How can a helical binder grip a surface made mostly of loops, where aromatic rings and methionines lie among charged side chains and exposed backbone? That is the problem posed by this site on a DUF1877 family protein.

The target sequence: MGMIGCYTKISEENVFKLQQAEENLQDFVFEDANENSTINIDKAWHAIHFTLTGCPFGGDDDNIFSKLVLSGNILMEIDGEFPVMLITANDVKKLSKAMNSLEEQAFRKRFNINEMLENNIYPVMNDESEDDFFEYVWANLIELKKFIQEASDDGLAVIFFIM

The starting minibinder, 78 residues long: SDPELERARAEYEERLRAEGAEASEDDRMMLSMLEGAYNYYDVLARLAEEEEGDEALAAKYRRTMRLIKLMIKFVLSR

Folding the sequences together gives this model.
């Protein structure tokens, strides 16, 4: 199954409730009213982060894409689970603008499987076809772009976690 | 060495032993990558602090190390 990157839209009010332990993450994500608030980008999260930032982790503070996947803004730590990371509603708006300017050709030029291998980017292996992996990553990034646009339009924050 | 990570790894290895199992290829690959990255950022943080006196940069690297540590614990908890 591997490590699946997941995003959930969340109001700033509900961010506060999670921080106060008034909500359980699993109950929040799987409530019927929230079923359309979550997507996953499969195993594409690390390649997306690296391609957009040039760093395996973190990135330049001036590059808003450093906040898209591995932001390091930890909202909560759950024992035995991946830390829940927050993208604030303000940063969601900035990301939506930046992603709208991101063209496939520009992303393709940044996309470099050999650099990913050198930087140990999950889940790249020596036998990976670059064209196939690009199509896989780009398809997931496009779904994430749509999701971020929806969250931006609704003035929502987003949380990221790995399952 | 980090005592919390040592305990988590020991518990992981004990679970595998109790089940008669070996670490999956996915777990081995991810742990190798994460542990290498953790050590790499530790070196960067120390250089930033000790050679350049750049406390903000060192703190940034240590926040990255914190995230990586939590990811290691996640893998070891599966």
């Amino acid at each position: 199954m591997g490590m699946i990157g997941c995003y959930t839209k969340i109001s700033e009010e509900n961010v506060f409730k999670l921080q106060q332990a008034e909500e359980n993450l699993q109950d929040f994500v799987f409530e019927d009213a929230n079923e359309n608030s979550t997507i996953n980008i499969d195993k594409a999260w690390h390649a997306i982060h690296f391609t957009l930032t040039g760093c395996p982790f973190g990135g330049d503070d001036d590059n808003i894409f450093s906040k898209l996947v591995l932001s390091g803004n930890i909202l909560m730590e759950i024992d035995g689970e991946f830390p829940v990371m927050l993208i604030t509603a303000n940063d969601v708006k900035k990301l939506s603008k930046a992603m709208n300017s991101l063209e496939e050709q520009a992303f393709r030029k940044r996309f470099n499987i050999n650099e990913m291998l050198e930087n140990n980017i999950y889940p790249v292996m020596n036998d990976e076809s670059e064209d196939d992996f690009f199509e896989y990553v780009w398809a997931n990034l496009i779904e994430l772009k749509k999701f971020i646009q929806e969250a931006s339009d609704d003035g929502l924050a987003v949380i990221f976690f790995i399952m | 060495s980090d005592p919390e990570l040592e305990r988590a790894r020991a518990e992981y290895e004990e679970r595998l032993r109790a089940e008669g199992a070996e670490a999956s290829e996915d777990d081995r690959m991810m742990l190798s990558m994460l542990e290498g990255a953790y050590n790499y950022y530790d070196v960067l943080a120390r250089l930033a602090e000790e050679e350049e006196g750049d406390e903000a940069l060192a703190a940034k690297y240590r926040r990255t190390m914190r995230l990586i540590k939590l990811m290691i614990k996640f893998v070891l908890s599966r």

All structures and binding effects here are model predictions, so experiments might show otherwise. Each variant edits the incumbent, the best binder so far.

In helix 2, binder Met29 rests on target Pro123 and Met125, while binder Ser32 has no lasting partner. What would you expect M29Q+S32H to do to binding, if anything?

Result: It is predicted to strengthen binding, and both edits are kept. Gln29 lies against target Tyr122 and Pro123 and hydrogen-bonds to the Val124 backbone, while His32 grazes target Asn120. Either edit could be responsible.

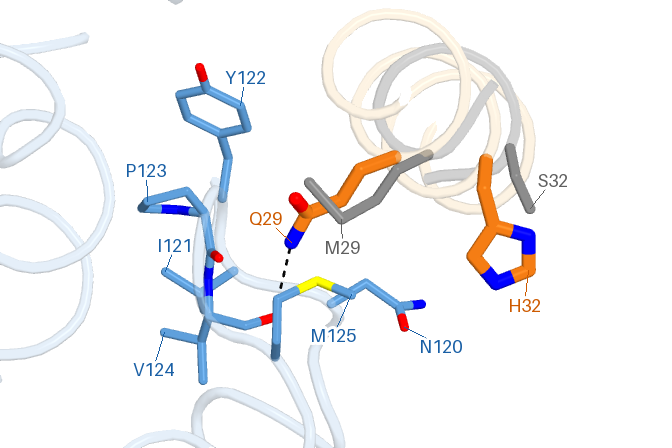
M29Q+S32H near target Asn120 and Tyr122 to Met125, with old side chains gray, new ones orange and target residues blue. The close-ups each come from a single predicted structure, whose polar contacts are dashed; some don't hold up in repeat predictions, and the text doesn't count them.

Binder Met30, also in helix 2, nestles against target Met3, Trp45 and Tyr122. Does M30N disrupt association?

Result: Yes, predicted association is severely disrupted. Asn30 retains only target Tyr122, and binder Asp26 loses its links to target Lys43 and Tyr122. A short, polar amide probably cannot fill this hydrophobic recess.

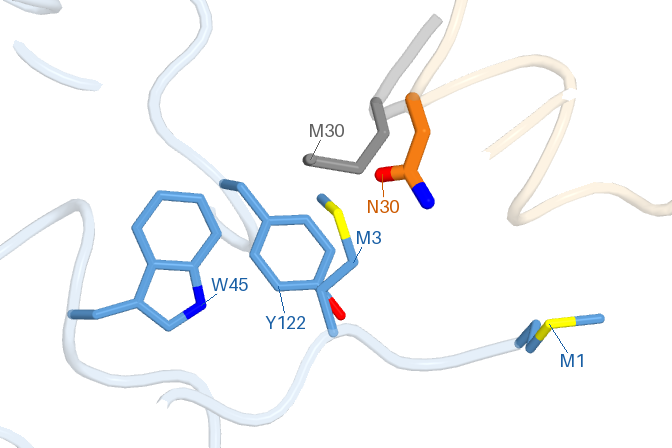
M30N beside target Met3, Trp45 and Tyr122.

Further along helix 2, binder Ala37 touches target Phe57. Where does A37V stand relative to the incumbent?

Result: Behind it in predicted binding. Valine still meets target Phe57, so the contacts do not explain the loss. Its branched side chain may crowd the ring or suit the helix less well.

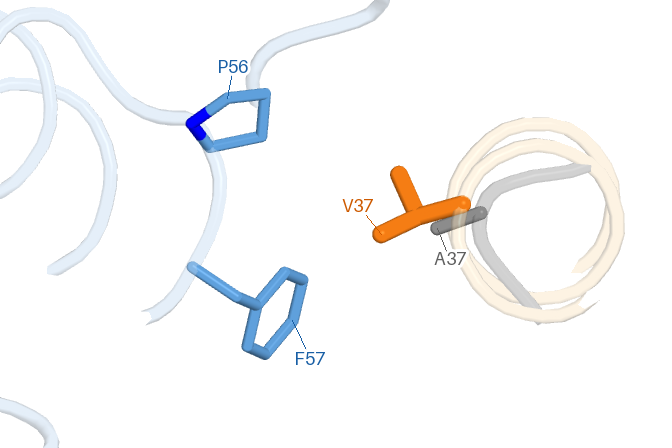
A37V beside target Pro56 and Phe57.

Binder Thr64 meets target Phe57 from helix 3. What effect, if any, should T64I have on binding?

Result: Essentially none is predicted, and Thr64 stays. Isoleucine touches the same ring, suggesting that either branched side chain serves and the hydroxyl matters little.

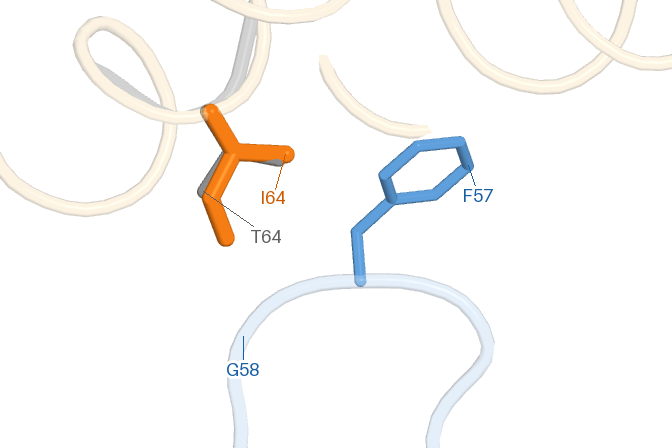
T64I beside target Phe57 and Gly58.

Binder Met71, in helix 3, contacts target Trp45, Phe57 and Phe82, sharing the tryptophan with binder Met30. Does M30N+M71I disrupt association?

Result: Yes, modelled association weakens. Ile71 keeps only target Phe82 and Asn30 only target Tyr122, while binder Asp26 again loses its partners. The earlier M30N result makes that edit the likelier cause.

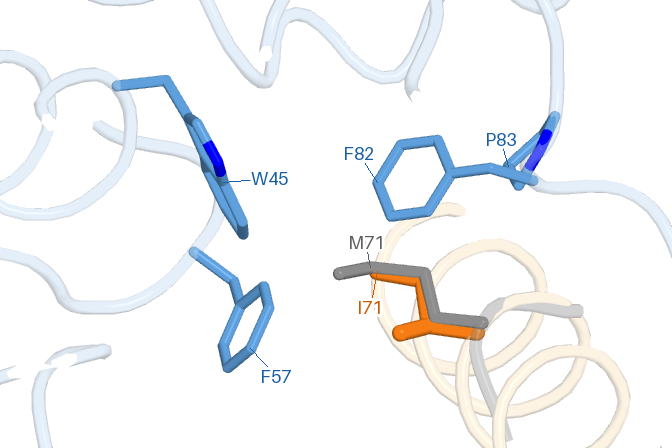
M71I, from the paired variant, with target Trp45, Phe57 and Phe82.

Now only binder Met71 changes, beside target Trp45, Phe57 and Phe82. Where does M71I alone stand against the incumbent?

Result: About level in predicted binding, so Met71 remains. Ile71 sits against target Phe82 and Pro83, which suggests that this position tolerates another hydrophobic shape.

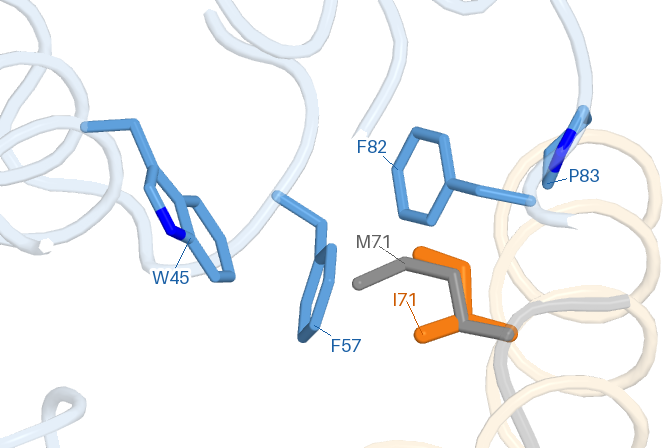
M71I with target Trp45, Phe57, Phe82 and Pro83.

Consider again binder Met30, among target Met3, Trp45 and Tyr122. What would you expect from M30F?

Result: Weaker predicted binding. Phe30 reaches target Met3 and Tyr122 but misses Trp45, and binder Asp26 loses its salt bridge and hydrogen bond. Hydrophobicity alone seems insufficient: flexible methionine may fit where a rigid ring cannot.

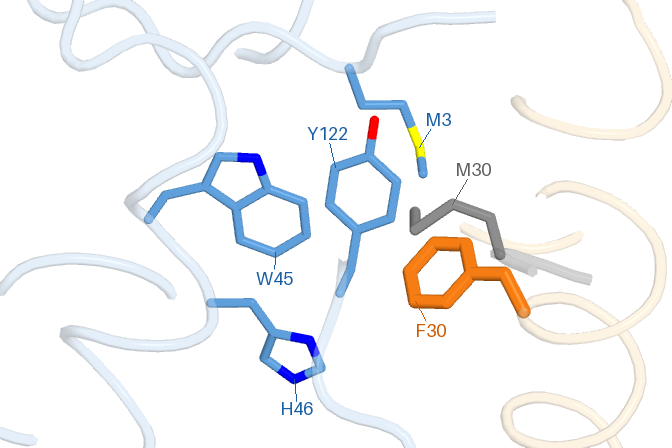
M30F among target Met3, Trp45, His46 and Tyr122.

Binder Met33 lies against target His46, Phe57 and Asn120, a helical turn from where binder Met30 meets target Trp45. Does M30N+M33F disrupt association?

Result: Yes, the computed loss is large. Phe33 keeps target Asn120 but trades His46 and Phe57 for Tyr122, Pro123 and Met125, and Asn30 touches only target Met3. Since M30N is very costly alone, the effect of M33F is unclear.

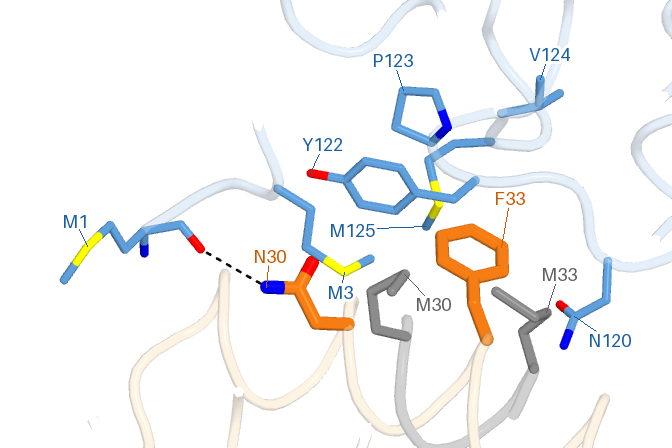
M30N+M33F with target Met3, Asn120, Tyr122, Pro123 and Met125.

Binder Leu67, in helix 3, touches target Met85, while binder Met33 meets target His46, Phe57 and Asn120. How does M33Y+L67Y compare with the incumbent?

Result: It falls far behind in predicted binding. The complex cannot be modelled reliably, so the new contacts are unknown. One or both tyrosines may be too bulky.

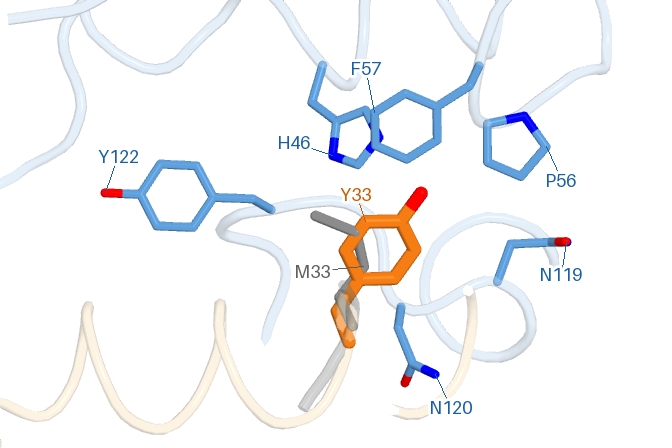
M33Y with target His46, Phe57 and Asn120.

Binder Asp26 bonds to target Lys43 and Tyr122, and binder Gln29 to the target Val124 backbone. In helix 3, binder Phe74 contacts target Glu81, Phe82, Ile162 and Met163. What should D26L+Q29L+F74V do to binding?

Result: Predicted binding strengthens, and this variant becomes the incumbent. Leu26 rests on target Gly2, Lys43 and Tyr122, Leu29 on target Tyr122, Pro123 and Met125, and Val74 on target Gly80, Glu81 and Phe82. Binder Met30 and Leu67 also gain contacts, hinting at closer seating, though this variant cannot apportion the credit.

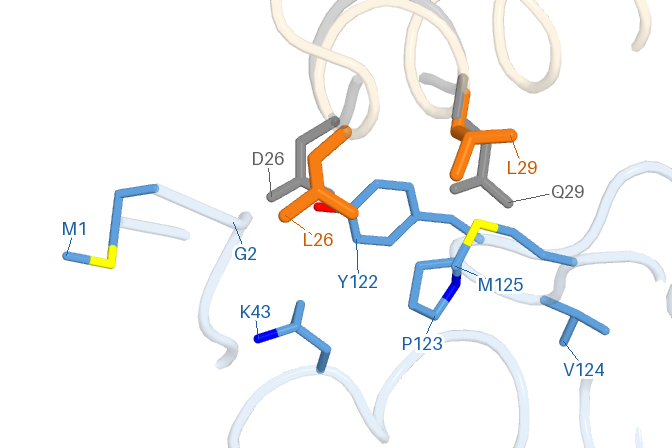
D26L+Q29L near target Gly2, Lys43, Tyr122, Pro123 and Met125.

Binder His32 now hydrogen-bonds to target Asn120, and binder Val74 lies along the target loop from Gly80 to Phe82. Does H32S+V74F disrupt association?

Result: Yes, predicted association drops sharply. Ser32 has no lasting contact, Phe74 extends to target Met3 and Ile162, and binder Leu29 leaves target Tyr122 and Pro123. The lost hydrogen bond, the added bulk or both may be to blame.

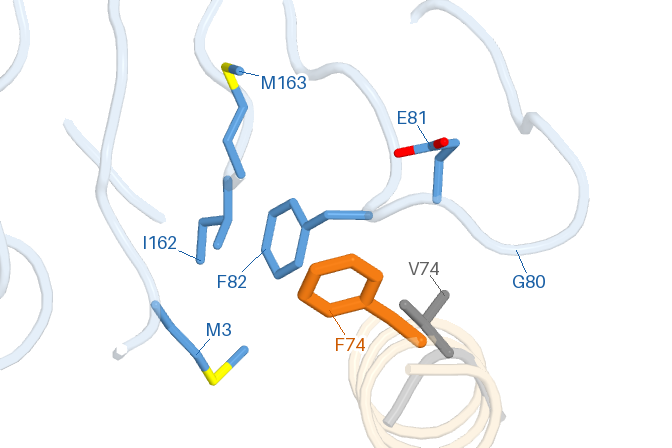
V74F with target Met3, Glu81, Phe82 and Ile162.

Binder Tyr41, in helix 2, leans on target Phe57 and hydrogen-bonds to its backbone. The binder's terminal Arg78 brushes target Met3 and Phe82. Where does Y41L+R78L stand?

Result: Far behind the incumbent in modelled binding. Neither leucine holds a steady contact. Leucine lacks tyrosine's reach and hydroxyl, a plausible cause, but the edits are not separated.

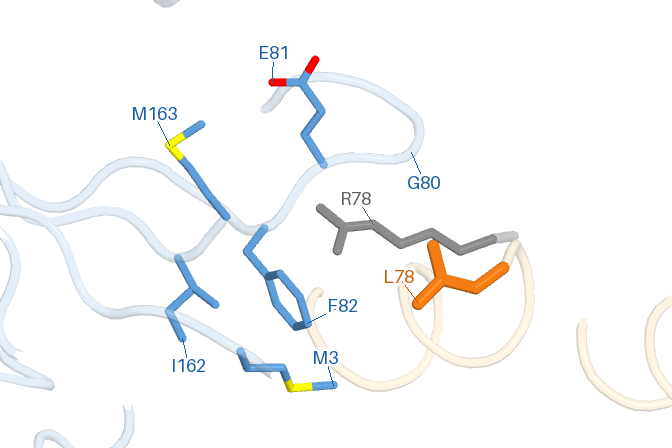
R78L near target Met3 and Phe82.

Binder Ser77, at the end of helix 3, skims target Gly80, while binder His32 bonds to target Asn120. What would you expect H32S+S77Q to do?

Result: It is predicted to weaken binding greatly. Ser32 only grazes target Asn120, Gln77 only brushes target Asp79 and Gly80, and binder Leu67 and Met71 leave target Phe57. Both variants containing H32S lose the hydrogen bond and fare badly, which implicates that edit without isolating it.

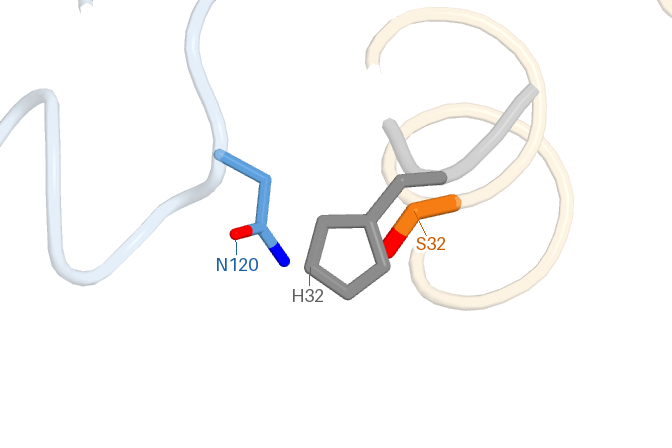
H32S beside target Asn120.

Binder Leu26 sits against target Gly2, Lys43 and Tyr122. Does L26D disrupt association?

Result: No, predicted association improves, and the edit is kept. Asp26 still touches target Gly2 and Tyr122, and regains a salt bridge to Lys43 and a hydrogen bond to Tyr122. A carboxylate apparently suits this polar spot, so the earlier triple edit probably succeeds despite D26L.

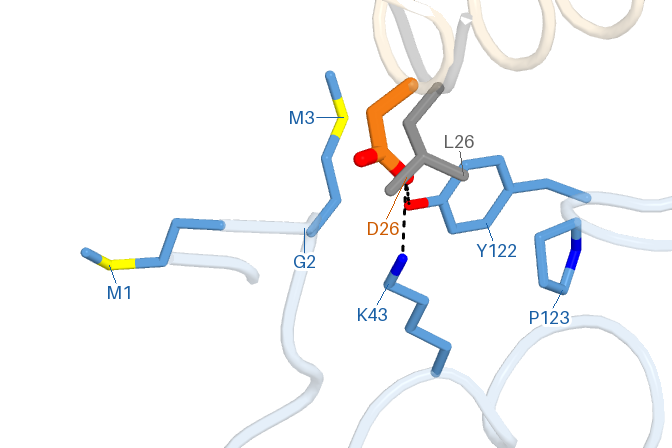
L26D with target Gly2, Lys43 and Tyr122.

Binder Leu29 covers target Tyr122, Pro123 and Met125, and binder Met30 meets target Met3, Trp45, Phe82 and Tyr122. Where does L29Q+M30N stand against the incumbent?

Result: Behind it in computed binding. Gln29 hydrogen-bonds to the target Pro123 backbone, Asn30 keeps only target Met3, and binder Asp26 loses its salt bridge. New polar bonds seemingly fail to repay the lost packing.

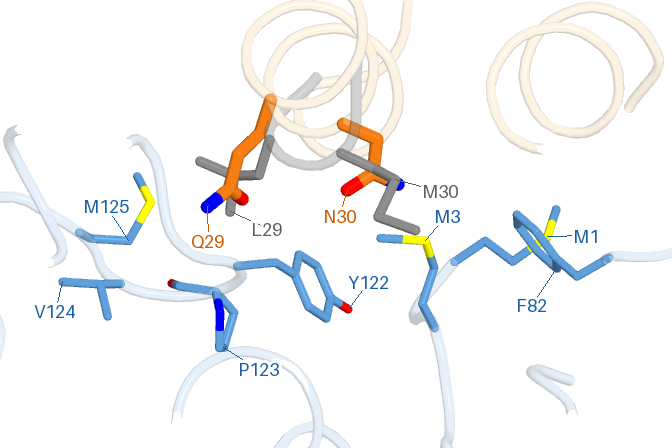
L29Q+M30N with target Met3, Phe82, Tyr122, Pro123 and Met125.

Along helix 3, binder Lys60 pairs with target Asp61 and the Gly59 backbone, binder Leu70 touches target Glu77 and Pro83, and binder Val74 meets target Gly80 to Phe82. What should K60H+L70N+V74F do to binding?

Result: Predicted binding is much weaker. His60 loses steady contact, Asn70 only skims the target loop, and Phe74 reaches target Met3, Ile162 and Met163. Lost charge pairing, lost hydrophobic packing and added bulk could each contribute.

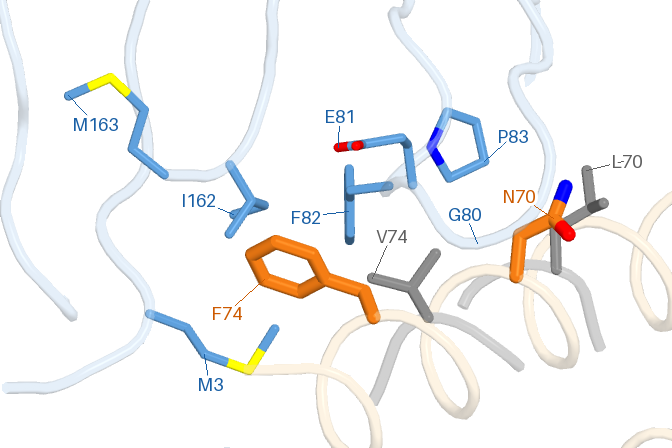
L70N+V74F near target Gly80 to Pro83, Ile162 and Met163.

Binder Met30 and Val74 both touch target Phe82, from different helices. Does M30N+V74F disrupt association?

Result: Yes, modelled association suffers badly. Asn30 loses target Trp45 and Phe82, while Phe74 gives up target Gly80 and adds Met3, Ile162 and Met163. An underfilled recess probably explains at least part of the loss.

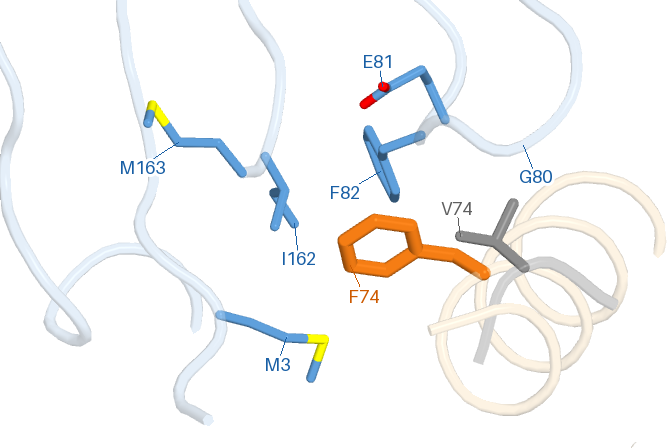
V74F, from the paired variant, with target Met3, Phe82, Ile162 and Met163.

Now only binder Val74 changes, beside target Gly80, Glu81 and Phe82. Where does V74F alone stand?

Result: Far behind the incumbent in predicted binding. Phe74 gains target Ile162 and Met163, yet binder Met30 loses target Phe82, and binder Tyr41 loses target Pro56 and its bond to the Phe57 backbone. The ring may shift the whole binder, so that local gains cost contacts elsewhere.

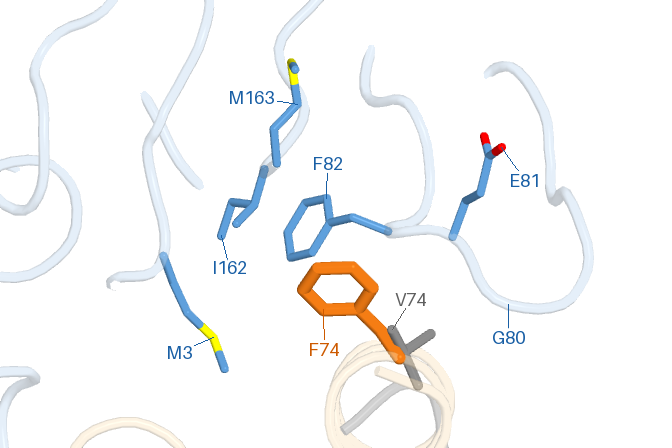
V74F with target Gly80 to Phe82, Ile162 and Met163.

The best design is therefore the incumbent produced by L26D. It differs from the start by M29L+S32H+F74V and is predicted to bind far better, with a confidently modelled interface.

Its sequence: SDPELERARAEYEERLRAEGAEASEDDRLMLHMLEGAYNYYDVLARLAEEEEGDEALAAKYRRTMRLIKLMIKVVLSR

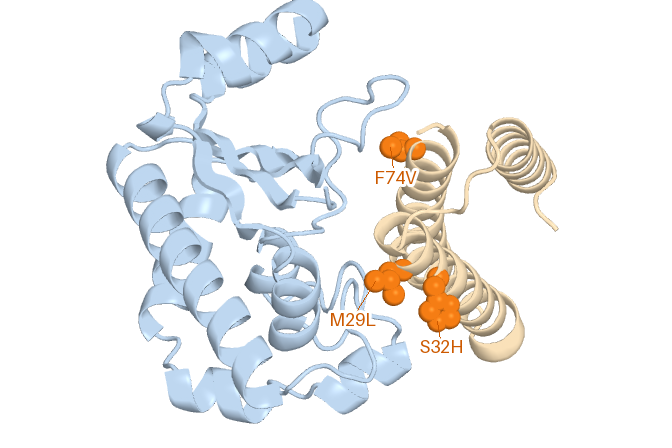
The final complex, with the target pale blue, the binder pale orange and the side chains changed by M29L+S32H+F74V as orange spheres.

For this target, the predictions favor a closely fitted hydrophobic center with polar anchors around it. Single edits give the firmest guidance: the binder does best with flexible Met30 among target Met3, Trp45, Phe82 and Tyr122, compact Val74 on the target loop from Gly80 to Phe82, small Ala37 against target Phe57, and acidic Asp26 beside target Lys43 and Tyr122. Binder positions 64 and 71 each accept isoleucine without benefit.

Combined edits give more tentative support to hydrophobic binder residues Leu29, Met33, Leu67 and Leu70, and to polar links from binder His32 to target Asn120, binder Tyr41 to the target Phe57 backbone, and binder Lys60 to target Asp61. The predictions argue against a short amide or a rigid ring at binder position 30, valine at 37, leucine at 26 and phenylalanine at 74. They favor side chains that fit their own niche while leaving the other contacts of both helices intact.